The target is a Rap1a/Tai family immunity protein from Gammaproteobacteria.

Target sequence: MKRINPYMLSIAMLLTFSFPSYADGNDLLDNCLAAEKFMDTQEMNNPFGIGVCFGMVQGVRNTMSILGKNKVVEACLPKNGITNGQATRIVVSYLKRNPAILHYDEVLLTMAAFGEAYPCK

Starting nanobody, numbered sequentially along its chain: QVQLQESGGGLVQPGGSLRLSCAASGDISGITAMGWYRQAPGHQRELVAVKLTNGFALYTESVKGRFTISRDNARKMVYLQMNSLKPEDTAVYYCNAEASEEIGDEWEAYDYWGQGTQVTVSS

The two are predicted to dock like this:
Amino acid sequence: MKRINPYMLSIAMLLTFSFPSYADGNDLLDNCLAAEKFMDTQEMNNPFGIGVCFGMVQGVRNTMSILGKNKVVEACLPKNGITNGQATRIVVSYLKRNPAILHYDEVLLTMAAFGEAYPCK
Amino acid sequence: QVQLQESGGGLVQPGGSLRLSCAASGDISGITAMGWYRQAPGHQRELVAVKLTNGFALYTESVKGRFTISRDNARKMVYLQMNSLKPEDTAVYYCNAEASEEIGDEWEAYDYWGQGTQVTVSS
Repeated sequence: MKRINPYMLSIAMLLTFSFPSYADGNDLLDNCLAAEKFMDTQEMNNPFGIGVCFGMVQGVRNTMSILGKNKVVEACLPKNGITNGQATRIVVSYLKRNPAILHYDEVLLTMAAFGEAYPCK
Repeated sequence: QVQLQESGGGLVQPGGSLRLSCAASGDISGITAMGWYRQAPGHQRELVAVKLTNGFALYTESVKGRFTISRDNARKMVYLQMNSLKPEDTAVYYCNAEASEEIGDEWEAYDYWGQGTQVTVSS
């Protein structure tokens, strides 16, 4: 059974989730697409969203690095780190390839993106 | 085409435990998440727990610490261990699988649902 495209569900999503407003993978993708475009073209179509994206990928990445591999953090980030630019590209690629899960929490999906890119042996 | 088959529902007293199982079969290569939703009479279907293929899990707040989702990737099974059950947990529990598949230049989303299994918590 094919799920309706997330963008075609925009109006229905508003009706379904009007009470708690939580940032999800759709919000993260919008913000990080703006950040990626800024890195590529220097265009600032959404300066607030660009900042939110960079803050999210930096904050999640740094937290995962501090905690190290454990039951919750299933990723082995490079010892020398990565830039916010590289982190943003990793997150955008993951979200674009996984539309079925975009309705889940943005922090969960940011961690999942890094877990896919940097699996532990 | 993914088929989901649930088992493990039933009647249990408050404080008791149940373990739900869900088997996925068919073309399962595109599955990126499996989990459990529940629907009580007169309520909307709500997420209970989901586990991504990379191992990360999310729980709804009311079940944290009581329920544990686990996955056997080799057998394409997902389990929900439900401990310390409360009357509020009474619902039909649905297994869900979410899949993404590249078709042409675009990624498409698919979701699959089991038929549901009744969980009743009553004295």

All structures here are predicted, and every outcome comes from scoring their interfaces rather than from measurement.

## Round 1: E108K

Problem: In the binder's CDR3, Glu108 forms a salt bridge with target Lys2. What does the charge reversal E108K do?

Solution: Predicted binding is essentially unchanged, so the starting design remains the template. Lys108 only grazes target Pro99, suggesting that the lost bridge contributes little.

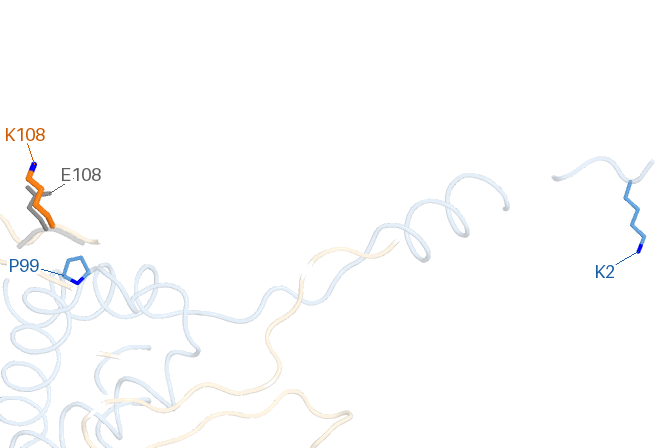
E108K near target Lys2 and Pro99, with the old side chain gray, the new one orange and target residues blue. Here and below, any dashes link polar atoms that lie close in one sampled model; the text counts only contacts that most of the models share.

## Round 2: E98D

Problem: CDR3's Glu98 pairs with target Arg3, and both touches and hydrogen-bonds to target Tyr104. What follows from shortening it with E98D?

Solution: Predicted affinity is higher, and this becomes the template. Asp98 gives up the salt bridge, keeps the hydrogen bond and meets target Ala100. The shorter acid probably fits this spot better.

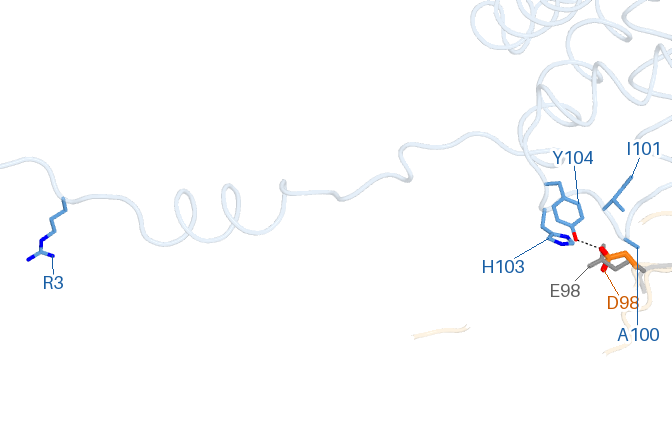
E98D beside target Arg3, Ala100 and Tyr104.

## Round 3: S100L, A109S

Problem: CDR3's Ser100 touches target Asn98 and Pro99 and hydrogen-bonds to the Ala100 backbone. Binder Ala109 rests on target Pro99 and Ala100. How do S100L and A109S fare?

Solution: The pair is expected to hurt greatly and is dropped. No reliable binding pose emerges. Leucine's added bulk and missing hydroxyl may contribute.

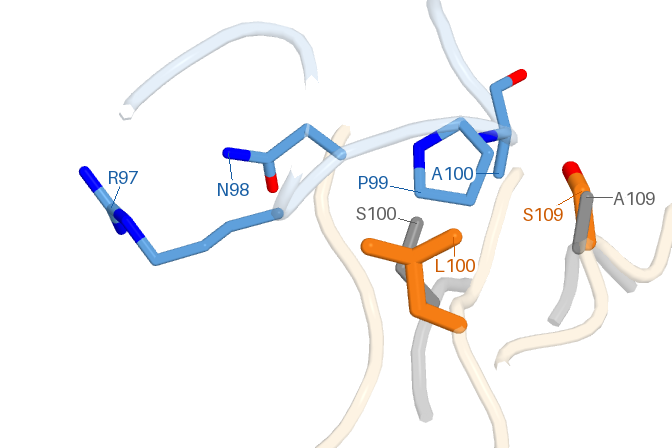
S100L and A109S overlaid on the template's pose, near target Asn98, Pro99 and Ala100.

## Round 4: L52V, F56Y

Problem: In CDR2, Leu52 contacts target Leu108, while Phe56 lies against target Met64, Val73, Glu74, Met111 and Ala112. What comes of L52V with F56Y?

Solution: The predicted effect is neutral, and the template stays. Val52 still reaches target Leu108. Tyr56 hydrogen-bonds to the backbone of target Val72 and Glu74 but leaves Met64 and Ala112, so gains and losses may cancel.

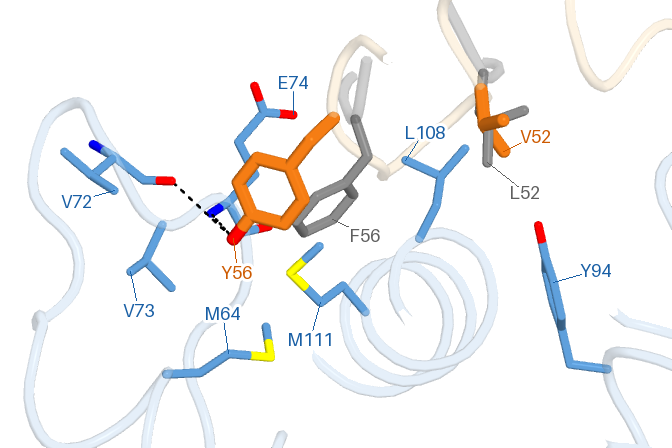
F56Y and L52V with target Val72, Glu74 and Leu108.

## Round 5: N54I

Problem: CDR2's Asn54 sits against target Ala112 and hydrogen-bonds to its backbone. What does N54I do?

Solution: Predicted affinity is far lower, and the change is discarded. Ile54 still touches target Ala112 but cannot form that bond, and framework Tyr37 loses its hydrogen bond to target Tyr104. Position 54 seems to need a polar group.

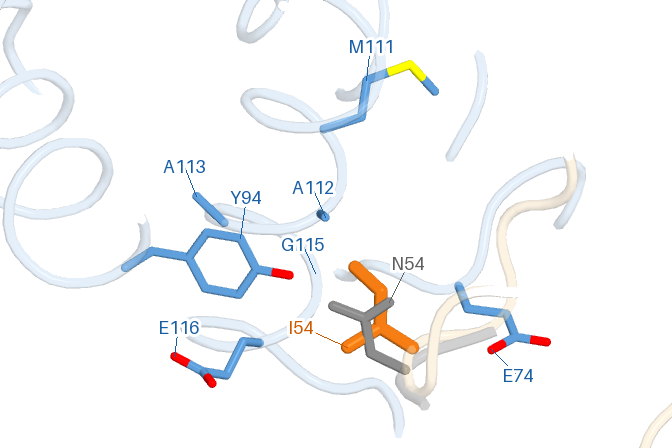
N54I near target Ala112, Gly115 and Glu116.

## Round 6: L52F, L58M, D98S

Problem: CDR2's Leu52 and Leu58 share target Leu108, and binder Asp98 bonds to target Tyr104. What happens with L52F, L58M and D98S?

Solution: The variant is inferior by the score and is set aside. Phe52 reaches more of the target's hydrophobic surface and Met58 keeps its contact, but Ser98 lacks the hydrogen bond. That loss may outweigh the extra packing.

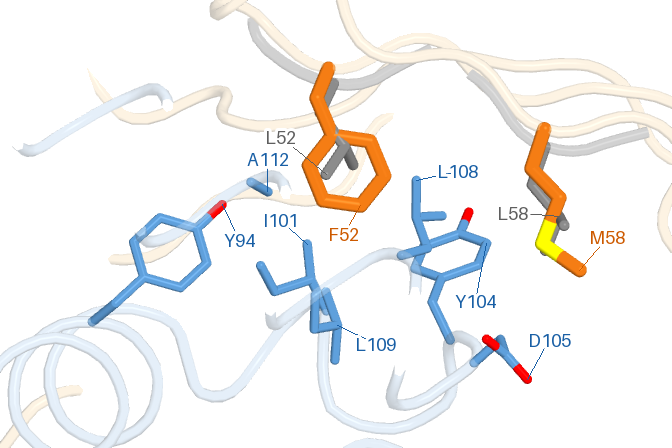
L52F and L58M with target Ile101, Tyr104 and Leu108.

## Round 7: N54S, N96K, D98M

Problem: Binder Asn54 bonds to target Ala112. In CDR3, Asn96 brushes target Tyr104 and Asp98 bonds to it. How do N54S, N96K and D98M perform together?

Solution: Predicted binding is sharply reduced, so none is kept. The complex is too uncertain to interpret, although methionine could not supply aspartate's hydrogen bond.

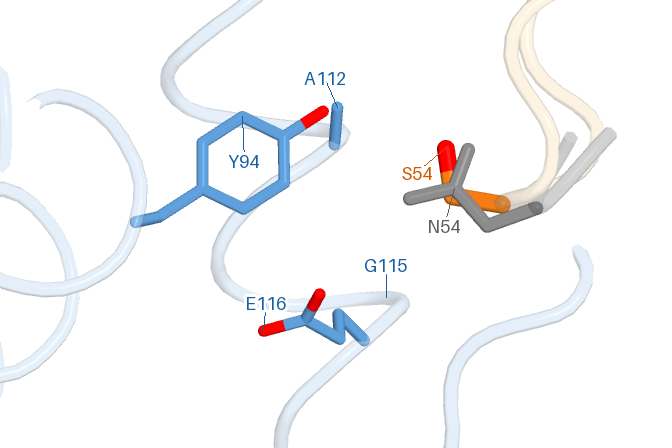
N54S near target Tyr94, Ala112 and Glu116.

## Round 8: I31V, N54G, D98K

Problem: CDR1's Ile31 has no consistent partner, while binder Asn54 and Asp98 bond to target Ala112 and Tyr104, respectively. What do I31V, N54G and D98K bring?

Solution: The predicted effect is strongly negative, and the template stands. Val31 remains uninvolved, both bonds disappear, and binder Ser100 loses its bond to target Ala100. These combined polar losses are a plausible cause.

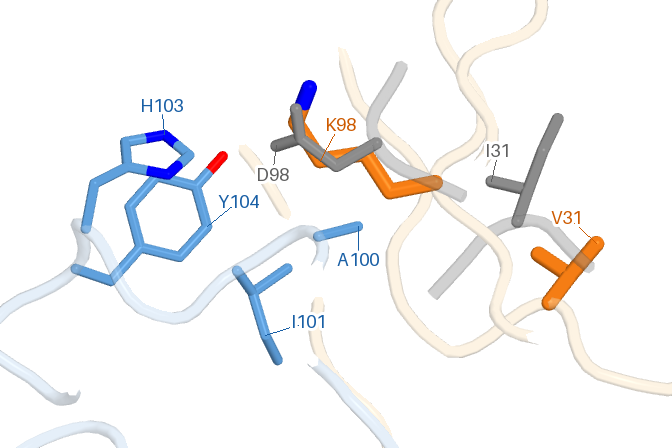
D98K and I31V with target Ala100, Ile101 and Tyr104.

## Round 9: A99V

Problem: CDR3's Ala99 lightly touches target Ala100. What does enlarging it through A99V do?

Solution: Predicted affinity is about the same, and the template keeps alanine. Valine's contact is just as faint, so its extra carbons probably bury little target surface.

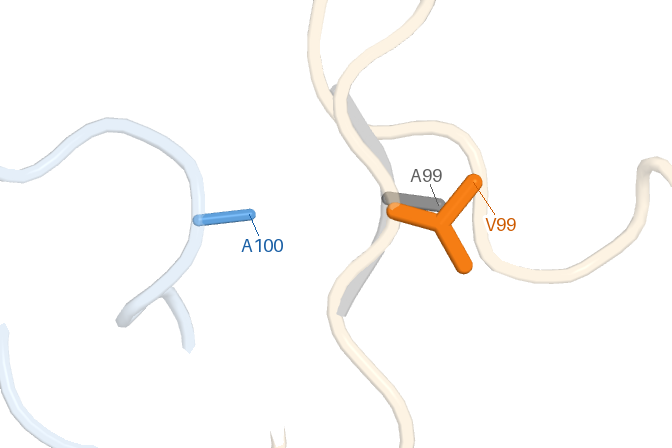
A99V beside target Ala100.

## Round 10: E108Y, A109Y

Problem: In CDR3, Glu108 now grazes target Pro99, and Ala109 lies on target Pro99 and Ala100. How do E108Y and A109Y fare?

Solution: This design is far inferior by the score and is dropped. The tyrosines keep those partners, but binder Phe56 loses target Val73 and binder Ser100 loses target Asn98. Their bulk may shift the binder.

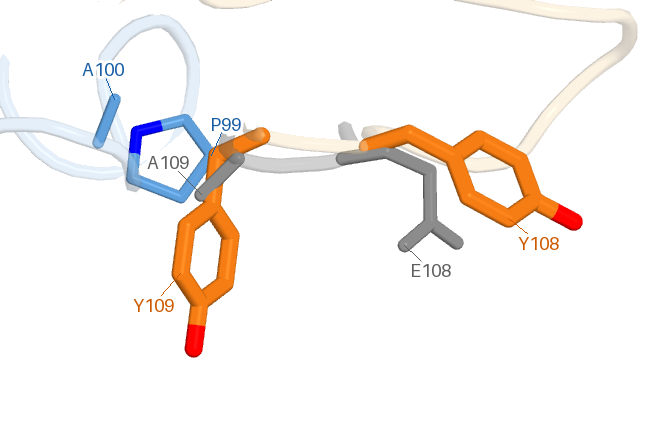
A109Y and E108Y beside target Pro99 and Ala100.

## Round 11: L52H, L58F, A109G

Problem: Binder Leu52 and Leu58 meet target Leu108, and binder Ala109 meets target Pro99 and Ala100. What results from L52H, L58F and A109G?

Solution: Predicted affinity is much lower, leaving the template in place. The binder finds no dependable placement, perhaps because two nonpolar contact patches are disturbed at once.

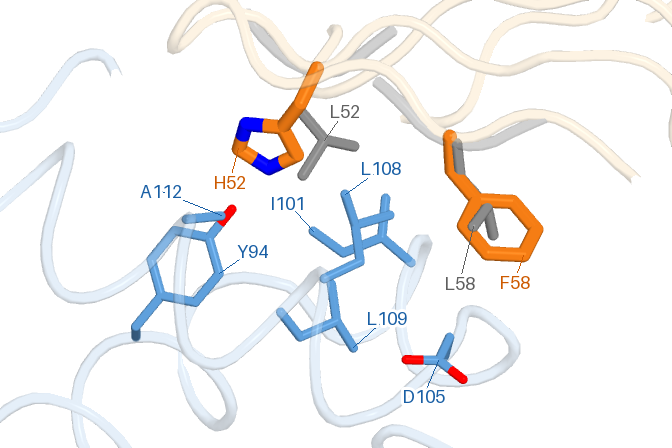
L52H and L58F overlaid on the template's pose, near target Ile101, Leu108 and Ala112.

## Round 12: D98H

Problem: Binder Asp98 touches target Ala100 and hydrogen-bonds to target Tyr104. What does D98H do alone?

Solution: It is expected to hurt, so aspartate stays. His98 retains the bond, adds another to the target Ala100 backbone and contacts target Ile101, while binder Ser100 loses target Asn98. The contacts do not readily explain the decline; small size or negative charge may matter.

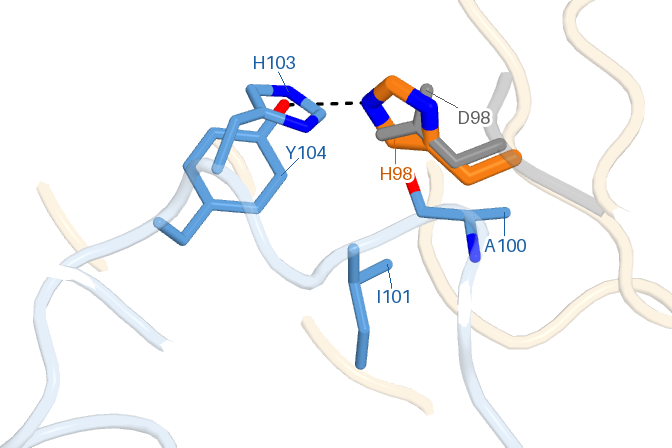
D98H among target Ala100, Ile101 and Tyr104.

## Round 13: T32V, N54T

Problem: CDR1's Thr32 skims target Asn98 and Ile101, and binder Asn54 bonds to the target Ala112 backbone. What follows from T32V and N54T?

Solution: Predicted binding is improved, and both enter the template. Val32 makes only light contacts, while Thr54 lies against target Ala112 and Glu116 without the backbone bond. That bond thus appears dispensable. Threonine may offer packing while staying polar, though either change could account for the gain.

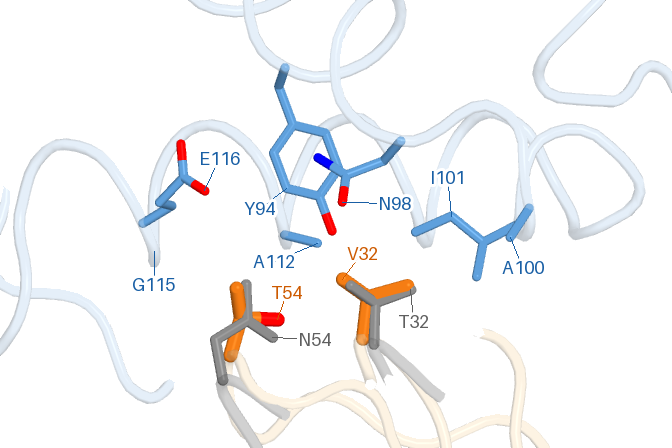
N54T and T32V with target Asn98, Ile101, Ala112 and Glu116.

## Round 14: V50M, L52V

Problem: In CDR2, Val50 rests on target Tyr104, and Leu52 on target Ile101 and Leu108. How do V50M and L52V perform?

Solution: Predicted binding is greatly reduced, and neither is kept. Met50 extends to target Leu108, while Val52 trades its partners for target Ala112. Since L52V is part of a neutral pair in round 4, crowding by methionine is plausible but unproven.

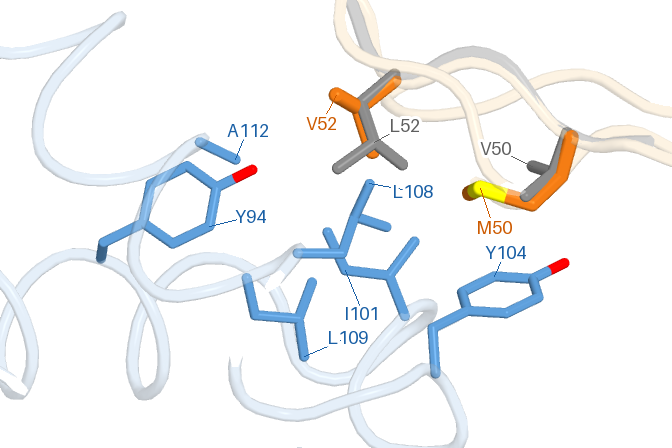
L52V and V50M near target Tyr104, Leu108 and Ala112.

## Round 15: T53R, L58S, A99V

Problem: CDR2's Thr53 has no stable contact, binder Leu58 meets target Leu108, and binder Ala99 grazes target Ala100. What comes of T53R, L58S and A99V?

Solution: The predicted effect is positive, and all three join the template. Arg53 finds no stable partner, Ser58 and Val99 keep the old ones, and binder Asp98 gains packing against target Tyr104. These contacts offer no clear explanation.

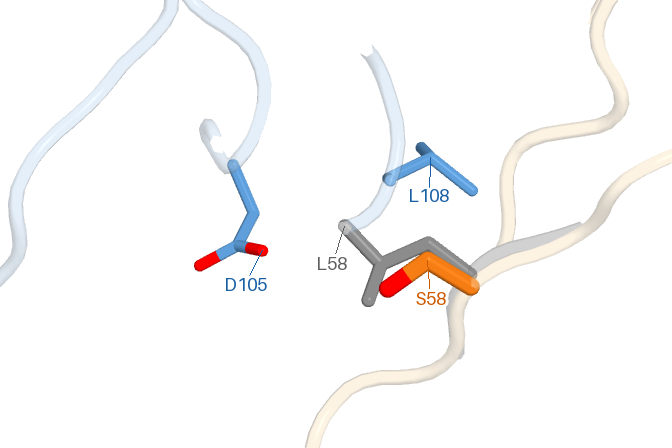
L58S beside target Asp105 and Leu108.

## Round 16: T54E, E108K, D111S

Problem: Binder Thr54 contacts target Ala112 and Glu116. In CDR3, Glu108 brushes target Pro99 and Asp111 has no lasting partner. What do T54E, E108K and D111S do?

Solution: Together they are expected to help, giving a new template. Glu54 hydrogen-bonds to target Tyr94, while Lys108 and Ser111 stay peripheral. Binder Arg53 now bonds to target Asn98 and forms a salt bridge with target Glu116, possibly offsetting that acid's repulsion of binder Glu54.

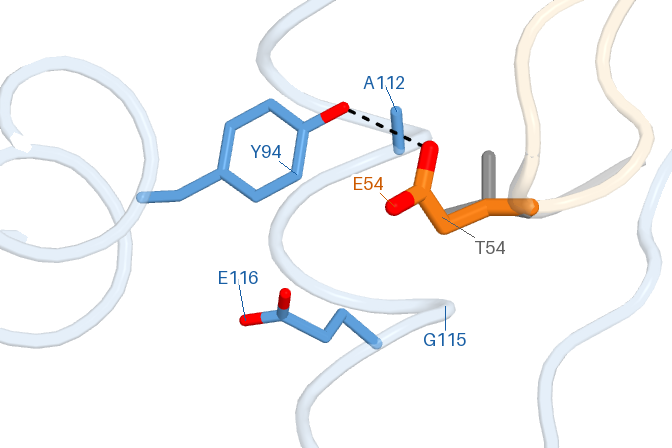
T54E near target Tyr94, Ala112 and Glu116.

## Round 17: V50Y, R53N, D98R

Problem: Binder Val50 and Asp98 engage target Tyr104, and binder Arg53 links target Asn98 and Glu116. What happens with V50Y, R53N and D98R?

Solution: Predicted affinity is far lower, so the template holds. Tyr50 bonds to the target Asp105 backbone, but Asn53 disengages, and target Tyr104 loses its hydrogen bonds with binder positions 37 and 98 and its packing with framework Leu47. Those losses probably dominate.

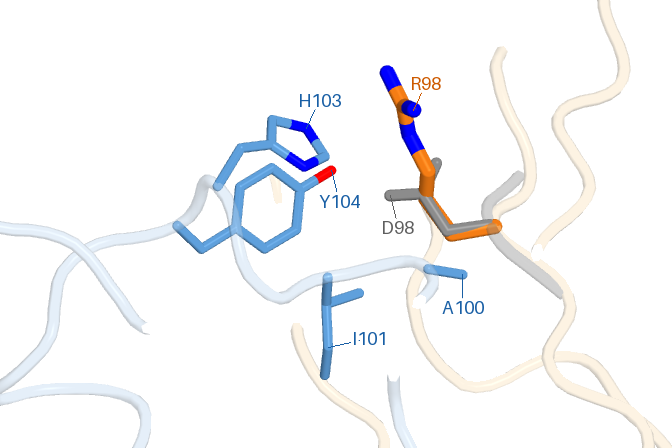
D98R among target Ala100, His103 and Tyr104.

## Round 18: A57V, Y110S

Problem: CDR2's Ala57 skims target Leu108, and CDR3's Tyr110 skims target Ala100. How do A57V and Y110S fare?

Solution: Predicted binding is about unchanged, and neither is adopted. Both contacts remain faint, suggesting that these positions carry little of the interface.

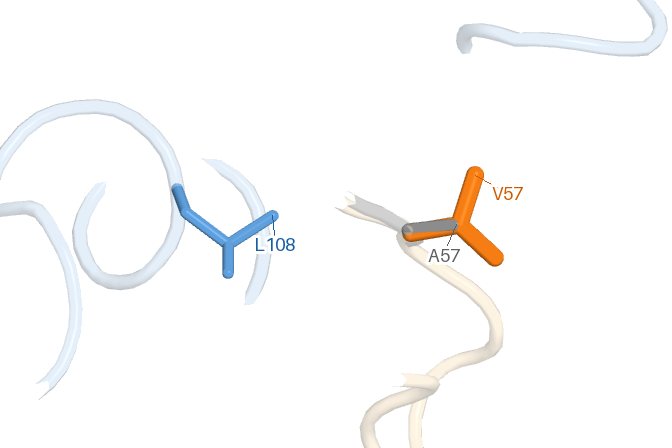
A57V beside target Leu108.

## What the target wants

The best design is the template from round 16, with far higher predicted affinity than the start. It carries T32V, T53R, N54E, L58S, E98D, A99V, E108K and D111S.

Final sequence: QVQLQESGGGLVQPGGSLRLSCAASGDISGIVAMGWYRQAPGHQRELVAVKLREGFASYTESVKGRFTISRDNARKMVYLQMNSLKPEDTAVYYCNADVSEEIGDEWKAYSYWGQGTQVTVSS

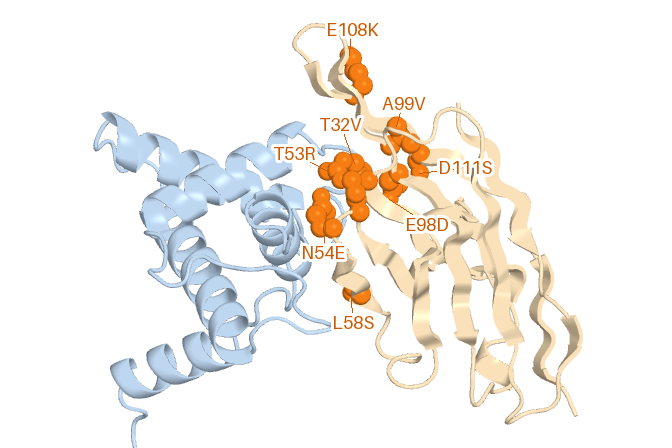
The final complex, with the target pale blue, the binder pale orange and side chains that differ from the start as orange spheres.

The predictions favor surrounding target Tyr104 with hydrogen bonds from binder Tyr37 and Asp98 and with nonpolar packing from binder Leu47 and Val50. The short acid at 98 is the best-supported preference, outscoring both glutamate and histidine in single changes.

In CDR2, they favor Leu52 against target Leu108 and an aromatic ring at 56 against target Val73 and Met111, while a small serine suffices at 58. Binder Arg53 and Glu54 supply polar partners for target Asn98, Glu116 and Tyr94, though both arrive in combined changes. Along the target stretch from Arg97 to Ala100, the favored binder keeps the broad ring of Trp107 and the small Ser100 and Ala109.

The predictions argue against isoleucine at binder position 54 and, on the weaker evidence of combined changes, against long or positive side chains at 98 and added bulk at 50, 100 or 109. Extra contacts alone do not ensure higher predicted affinity.